# Designing a minibinder for a Flavobacteriales methyltransferase

The target is methylated-DNA--[protein]-cysteine S-methyltransferase from Flavobacteriales.

Target sequence: MEKALYKSPLGWIEICTSTNGVTHIHFIDAPSNPPKKTSPFLDLVVQQLDNYFIQQSKTFSFPLDPSGTDFQLEVWRMLHQIPHGTTLPYLKIAQKFGDIKKVRAIASAIAKNPILIAIPCHRVIGSDRSLVGYSGGLERKRKLLELEGFPKQNSLF

Starting binder: MRSSEVEDLQELLNYFFSALRRYKRFGGNPFIDLPALIEIFKLFEKKYKKLKREEKKNPEVKKEFKKIDKAVKKIRKLMEEEERKEEKKKQ

Predicted complex (target, then binder):
């Protein structure tokens, strides 16, 4: 298990890895004892995140290794397929699962997404276009959506 | 401080084989696809070529490089095979 810290335009990001890929990407407060970045895999992840924030890339190619229940993993797979610059309502995701009664369980799984940005839970919004929630904070969710072109996507709201 | 360059190469190789096993087992696992495998392999090849030139200057790592050389040949064949499969699917 290795870690890197990356200073993004939206604050400090901690990246954690296993031998199989990235396990965590999350925002942290000010670092107190930042680990050295000594891994070529971590360098790849940081470079792709930086390219995303400077709008040089819309996709990530590093392997992901999230841990969770089978249900959580299935939800995160659906999120992973939401393209850059688009959004889906929570209810639409529940419809794709074939069970609208599971919308609360799906929202809980989305909130527990361990790999922010690369598993794009920020692209899931309320049916009323409210942001609802984001583990990195609603201000960061709004800024991520703006980065991905939301004024262009939301111009007719 | 240990030699980090040979360890870096082994680390990338381990990530690549783990990703390749998951890709083949699940037919393009949703968290890994062929473009991702190609990018990991390119990073590995960049480091490998640099260290291959330096192998001649440092015989103590020669045994490790024999294993790596064998793996690189196998990987090149596997990647070419997977790329051909993807081209045929698009026709």
């Amino acid at each position: 298990m290795e870690k890197a810290l990356y200073k993004s335009p939206l604050g400090w990001i901690e990246i954690c890895t296993s031998t199989n890929g990235v396990t965590h990407i999350h925002f942290i407060d000010a670092p107190s004892n930042p680990p050295k970045k000594t891994s070529p895999f971590l360098d790849l992840v940081v470079q792709q995140l930086d390219n995303y924030f400077i709008q040089q890339s819309k996709t990530f190619s590093f392997p992901l290794d999230p841990s969770g229940t089978d249900f959580q993993l299935e939800v995160w797979r659906m999120l992973h397929q939401i393209p850059h610059g688009t959004t889906l309502p929570y209810l639409k995701i529940a419809q794709k699962f074939g069970d609208i009664k599971k919308v609360r369980a799906i929202a809980s799984a989305i909130a527990k997404n361990p790999i922010l940005i690369a598993i794009p839970c920020h692209r899931v919004i309320g049916s009323d276009r409210s942001l609802v929630g984001y583990s990195g904070g609603l201000e960061r969710k709004r800024k991520l959506l703006e980065l991905e072109g939301f004024p262009k996507q939301n111009s007719l709201f | 401080m240990r030699s980090s360059e040979v360890e870096d190469l082994q680390e990338l190789l381990n990530y690549f084989f783990s990703a390749l096993r998951r890709y083949k087992r699940f037919g393009g696992n949703p968290f890994i696809d062929l473009p991702a495998l190609i990018e990991i392999f390119k990073l590995f090849e960049k480091k490998y070529k640099k260290l291959k030139r330096e192998e001649k200057k440092n015989p103590e790592v020669k045994k490790e490089f024999k294993k790596i050389d064998k793996a690189v040949k196998k990987i090149r064949k596997l990647m070419e095979e997977e790329e051909r499969k993807e081209e045929k699917k698009k026709q």

All structures and effects here are model predictions, untested by experiment.

## The first and second helices

Problem, round 1: Y15L changes a first-helix tyrosine that hydrogen-bonds to the target's S18 backbone and rests against its T19, N20, G21 and F41. How does predicted binding shift, if at all?

Solution: It shifts sharply upward, making this the current lead. L15 keeps contact with target N20 and F41, while binder F31 gains a backbone hydrogen bond to target L64. The smaller side chain may let the binder settle more snugly.

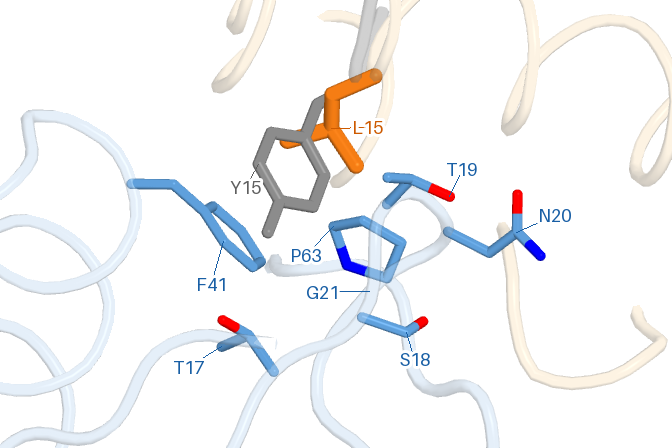
Y15L beside target N20 and F41, with the old side chain gray, the new one orange and target residues blue. The close-ups each come from a single predicted structure, whose polar contacts are dashed; the text follows the consensus of the predictions, so the two can differ.

Problem, round 2: P35S and L43W alter the second helix, where P35 grazes target S61 and L43 lies against target P40 and L44. How would you characterise their impact on the bound state?

Solution: The modelled bound state is greatly destabilised, so the lead stays. S35 makes no lasting contact, W43 keeps only L44, and the F31 backbone bond disappears. Tryptophan may be too bulky, though losing proline could also matter.

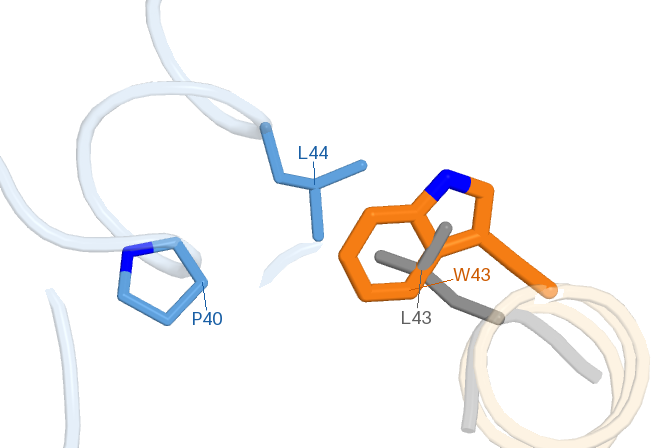
L43W near target P40 and L44, with the old binder laid onto the new pose.

## Positions 11, 12 and 43 and the loop

Problem, round 3: L12F changes a first-helix contact with target P40. F31M changes a loop residue nestled among target L64, P66, W76, R77, H80 and I119. Does the pair strengthen, weaken or preserve binding?

Solution: It weakens it greatly, by this estimate, and is dropped. No reliable bound structure emerges. Methionine may fill the pocket less well than a flat ring, or F12 may crowd P40.

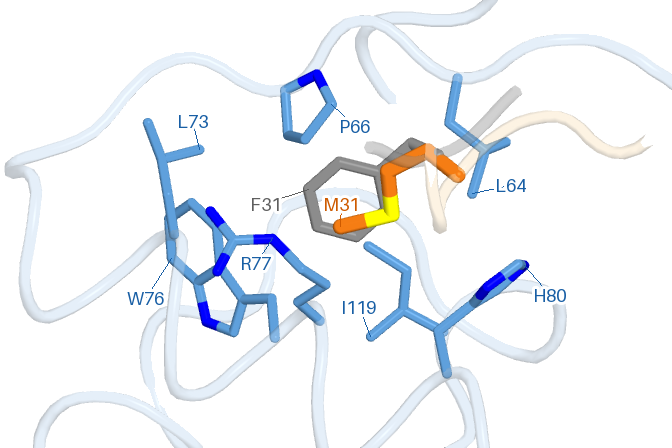
F31M among target L64, P66, W76, R77, H80 and I119.

Problem, round 4: L12V and L43Q replace leucines that both touch target P40, with L43 also reaching target L44. Is this variant a stronger or weaker binder than the current lead?

Solution: A much weaker one is predicted, and it is set aside. Its placement is uncertain. Shorter valine and polar glutamine could each cover this nonpolar patch less well.

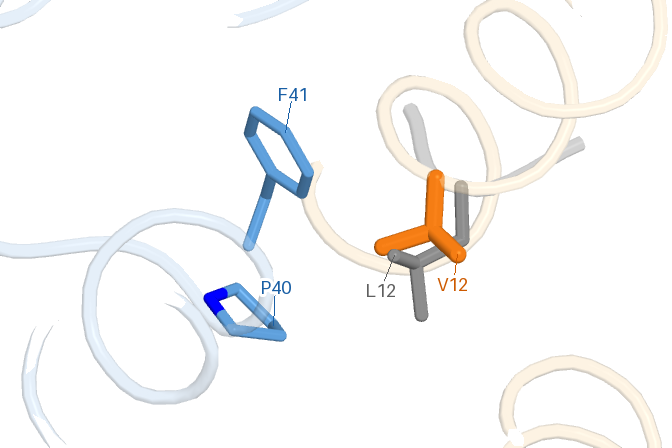
L12V beside target P40 and F41.

Problem, round 5: E11K reverses a first-helix charge near the target's negative E2, while F31N replaces the loop's pocket-filling ring. What is the expected consequence for target engagement?

Solution: Probably much weaker engagement, so neither change stays. K11 forms a salt bridge with E2, but N31 retains only target L64 and P66, and binder R22 loses its salt bridge to target D65. The vacated pocket plausibly outweighs the improved charge pairing.

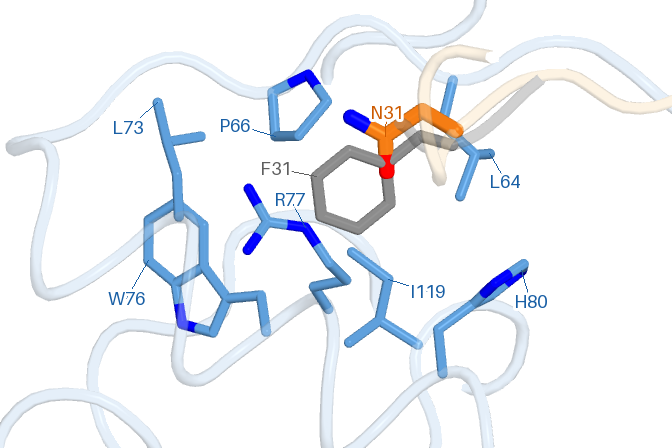
F31N among target L64, P66, W76, R77, H80 and I119.

Problem, round 6: L12M alters the contact with target P40, and F31L alters the residue beside target W76. Is this variant worse at binding than the current lead?

Solution: Yes, it is predicted to be far worse, and the lead holds. The model cannot settle on a complex. Both replacements are hydrophobic, which suggests that shape also matters at one or both sites.

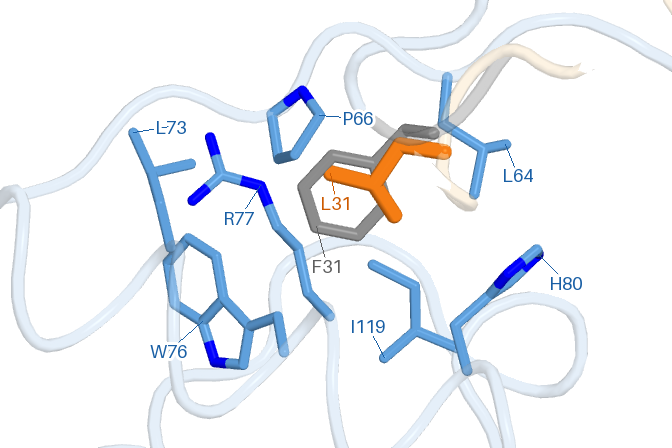
F31L among target L64, P66, W76, R77, H80 and I119.

Problem, round 7: N29R and P30A change the loop, where N29 has no consistent partner and P30 brushes target R77. Which way does predicted binding shift?

Solution: It shifts upward, and both changes enter the current lead. R29 forms a salt bridge with target E74. It also lies along target R77, despite their like charges, and makes a backbone hydrogen bond with it. A30 just reaches target L64. Arginine's reach may explain the gain, but replacing proline could also help the loop adjust.

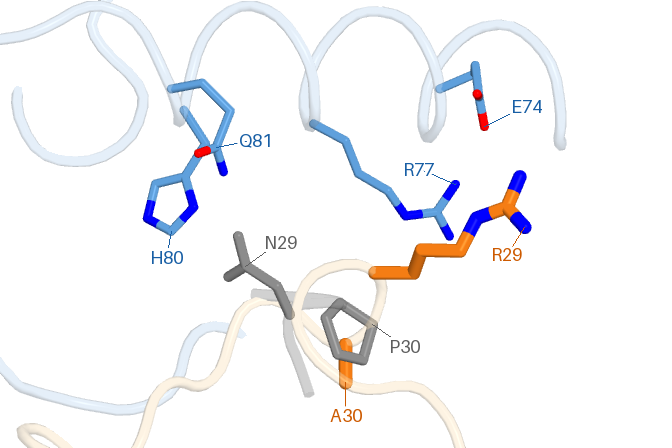
N29R and P30A near target E74, R77 and H80.

## The helices along target P40, F41 and N20

Problem, round 8: L12H replaces the leucine against target P40, and K70R changes a third-helix residue with no regular target contact. What happens to the bound state?

Solution: It is strongly destabilised in the prediction, and the pair is discarded. No dependable pose is found. Since K70R is conservative and outside the contact surface, histidine's polar ring is the likelier cause.

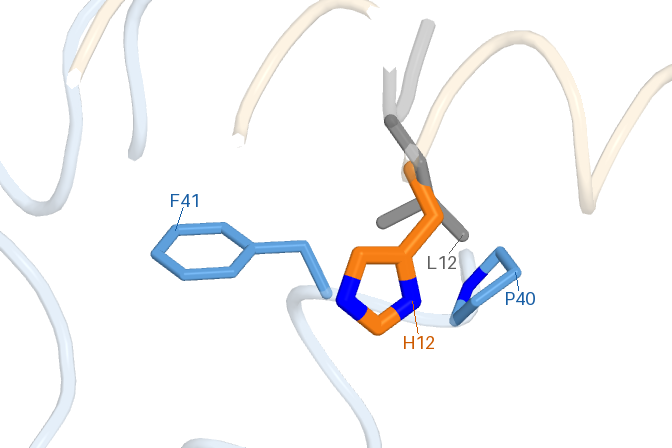
L12H beside target P40 and F41.

Problem, round 9: A19L enlarges a first-helix residue that skims target P63, while K47V shortens a second-helix residue touching target P40. Is binding strengthened, weakened or preserved?

Solution: Weakened, by this estimate, leaving the lead unchanged. L19 presses against P63 and V47 still meets P40. However, binder F31 loses its backbone bond, and binder A36 leaves target S61 and F62. Extra bulk at 19 may nudge the partners apart.

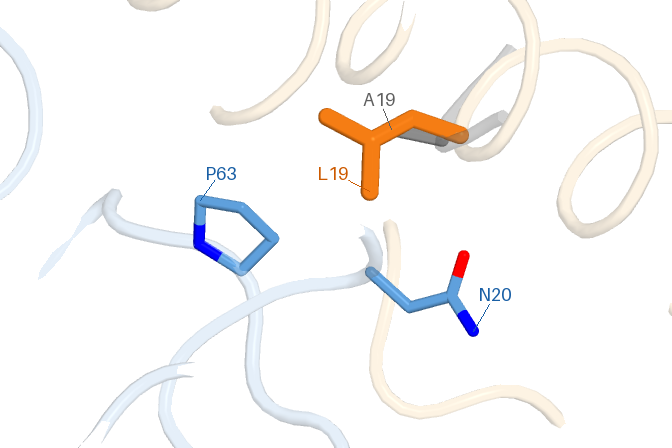
A19L beside target N20 and P63.

Problem, round 10: L15F and L43F put rings in place of leucines, the first touching target N20 and F41, the second target P40 and L44. Which describes the variant, a stronger binder or a weaker one?

Solution: A far weaker one in the model, so both leucines stay. F15 spreads over target S18 through G21 and F41, much like the original tyrosine. F43 loses P40, as tryptophan did, and the F31 backbone bond again disappears. Rings at either position may hinder close seating.

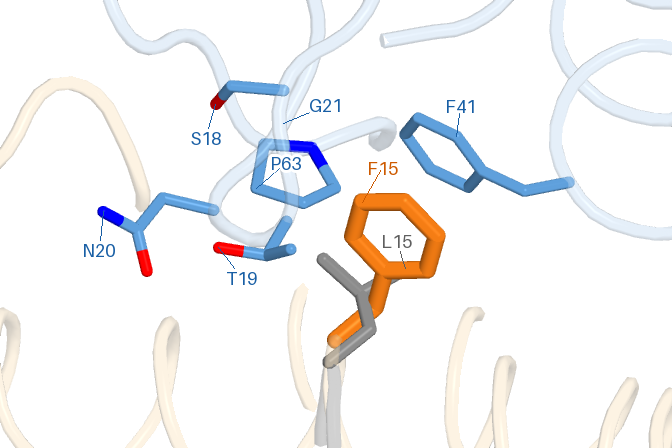
L15F beside target S18, T19, N20, G21 and F41.

Problem, round 11: L12E puts a charge at the contact with target P40, and S18T changes the binder serine that hydrogen-bonds to target N20. What do you predict for engagement?

Solution: Probably much weaker engagement, and the variant is dropped. Its binding arrangement is unresolved. Glutamate may suit the nonpolar patch poorly, although threonine's extra methyl group could also interfere.

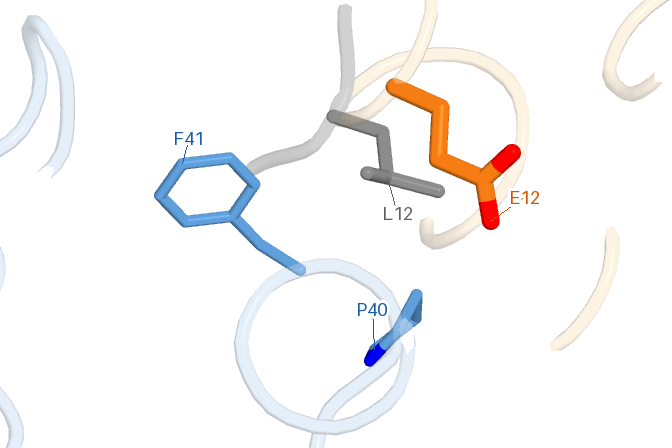
L12E beside target P40 and F41.

Problem, round 12: A19F enlarges the alanine near target P63. R22S removes a first-helix arginine that hydrogen-bonds to the target's N20 and L64 backbones and forms a salt bridge with its D65. Is binding worse than with the current lead?

Solution: Yes, it is predicted to be worse, and neither change is kept. F19 reaches target N20, F41 and P63, but S22 holds no partner. The added packing may not repay the lost polar bonds, or may itself cause crowding.

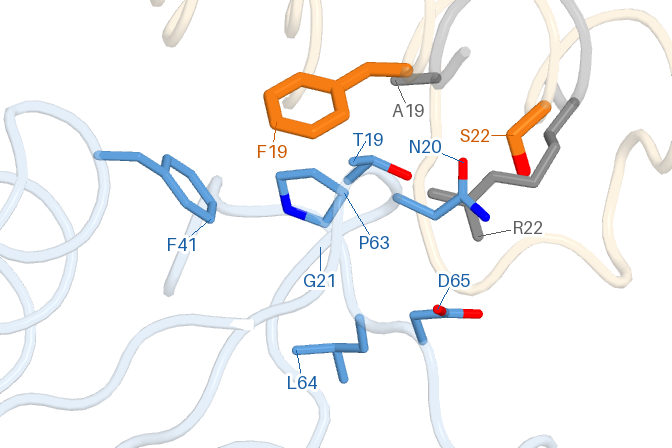
A19F and R22S near target N20, F41, P63, L64 and D65.

Problem, round 13: L15G strips away the side chain touching target N20 and F41, while R22K replaces the arginine bonded to target N20, L64 and D65. How does computed binding shift?

Solution: It shifts steeply downward, so the lead stands. No trustworthy complex emerges. Glycine could leave a gap and loosen the helix, while lysine keeps the charge but offers less hydrogen bonding than arginine.

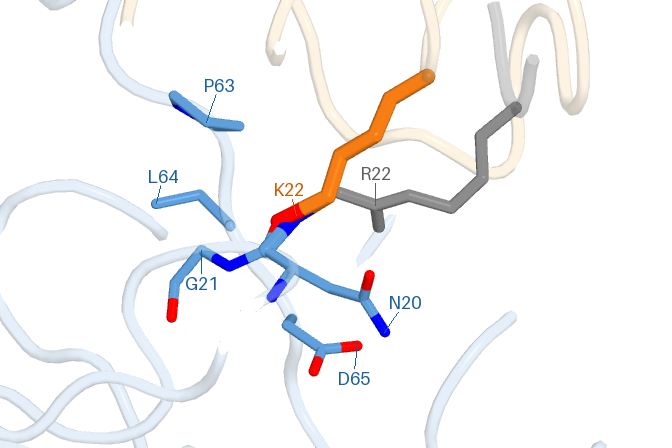
R22K beside target N20, L64 and D65.

## The loop and second helix

Problem, round 14: R29L replaces the loop arginine engaging target E74 and R77, and A36R enlarges a second-helix residue against target S61 and F62. How is the bound state affected?

Solution: The modelled bound state is heavily destabilised, and the pair is rejected. L29 still touches R77 but loses its polar bonds. R36 gains a hydrogen bond to target T59 and loses F62, while binder R22's salt bridge breaks. Lost charge pairing and crowding at 36 are both plausible causes.

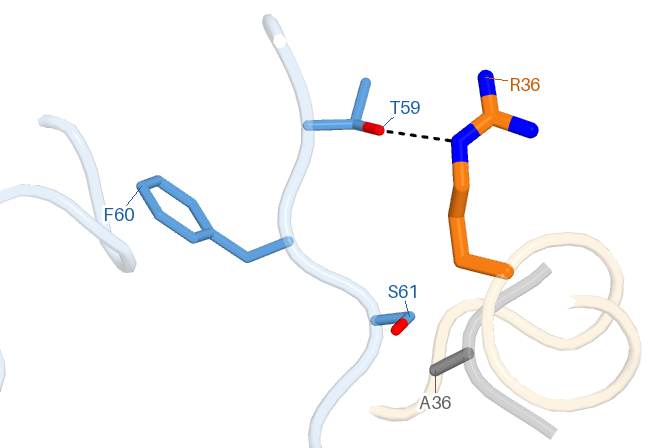
A36R near target T59, F60 and S61, with the old binder laid onto the new pose.

Problem, round 15: K47V shortens the lysine against target P40, and N58H changes a later loop residue with no persistent target contact. Do they strengthen, weaken or preserve binding?

Solution: They strengthen it, by this estimate, and both are kept. V47 still touches P40, H58 remains without a partner, and binder L15 gains target P63. These contacts explain little, and neither change is tested alone. The result does suggest that A19L was the liability in round 9.

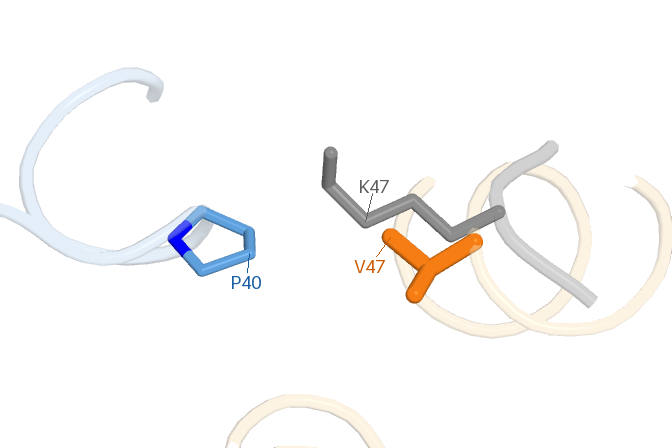
K47V beside target P40.

## What the target wants

The best design overall carries Y15L, N29R, P30A, K47V and N58H. It is predicted to bind far better than the start, with a confidently modelled interface.

Final binder: MRSSEVEDLQELLNLFFSALRRYKRFGGRAFIDLPALIEIFKLFEKVYKKLKREEKKHPEVKKEFKKIDKAVKKIRKLMEEEERKEEKKKQ

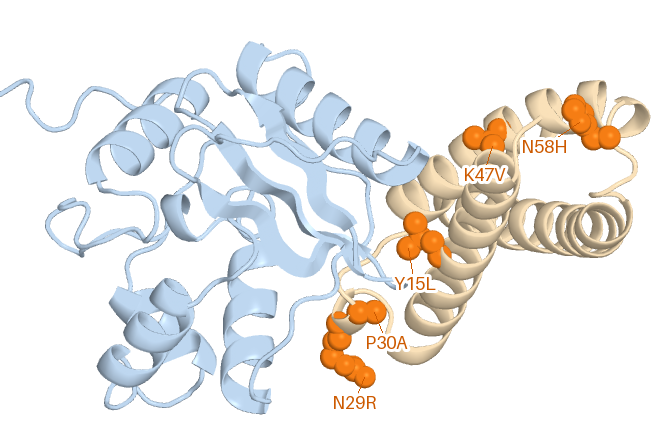
The final complex, with the target pale blue, the binder pale orange and side chains that differ from the start as orange spheres.

The predictions favor moderately sized nonpolar side chains around target P40, F41 and L44: leucine at binder positions 12, 15 and 43, with valine acceptable at 47. They favor binder F31 in the pocket by target W76, with its backbone bonded to target L64.

Around these contacts, they favor binder S18 for target N20, R22 for the target's N20 and L64 backbones, and R29 along target R77. The arginines' salt bridges are absent from the final model, so their hydrogen bonds look more dependable.

The predictions argue against rings at 15 or 43, bulk at 19 or 36, and replacing L12 or F31. Only Y15L is tested alone, so the other preferences are inferences from paired changes.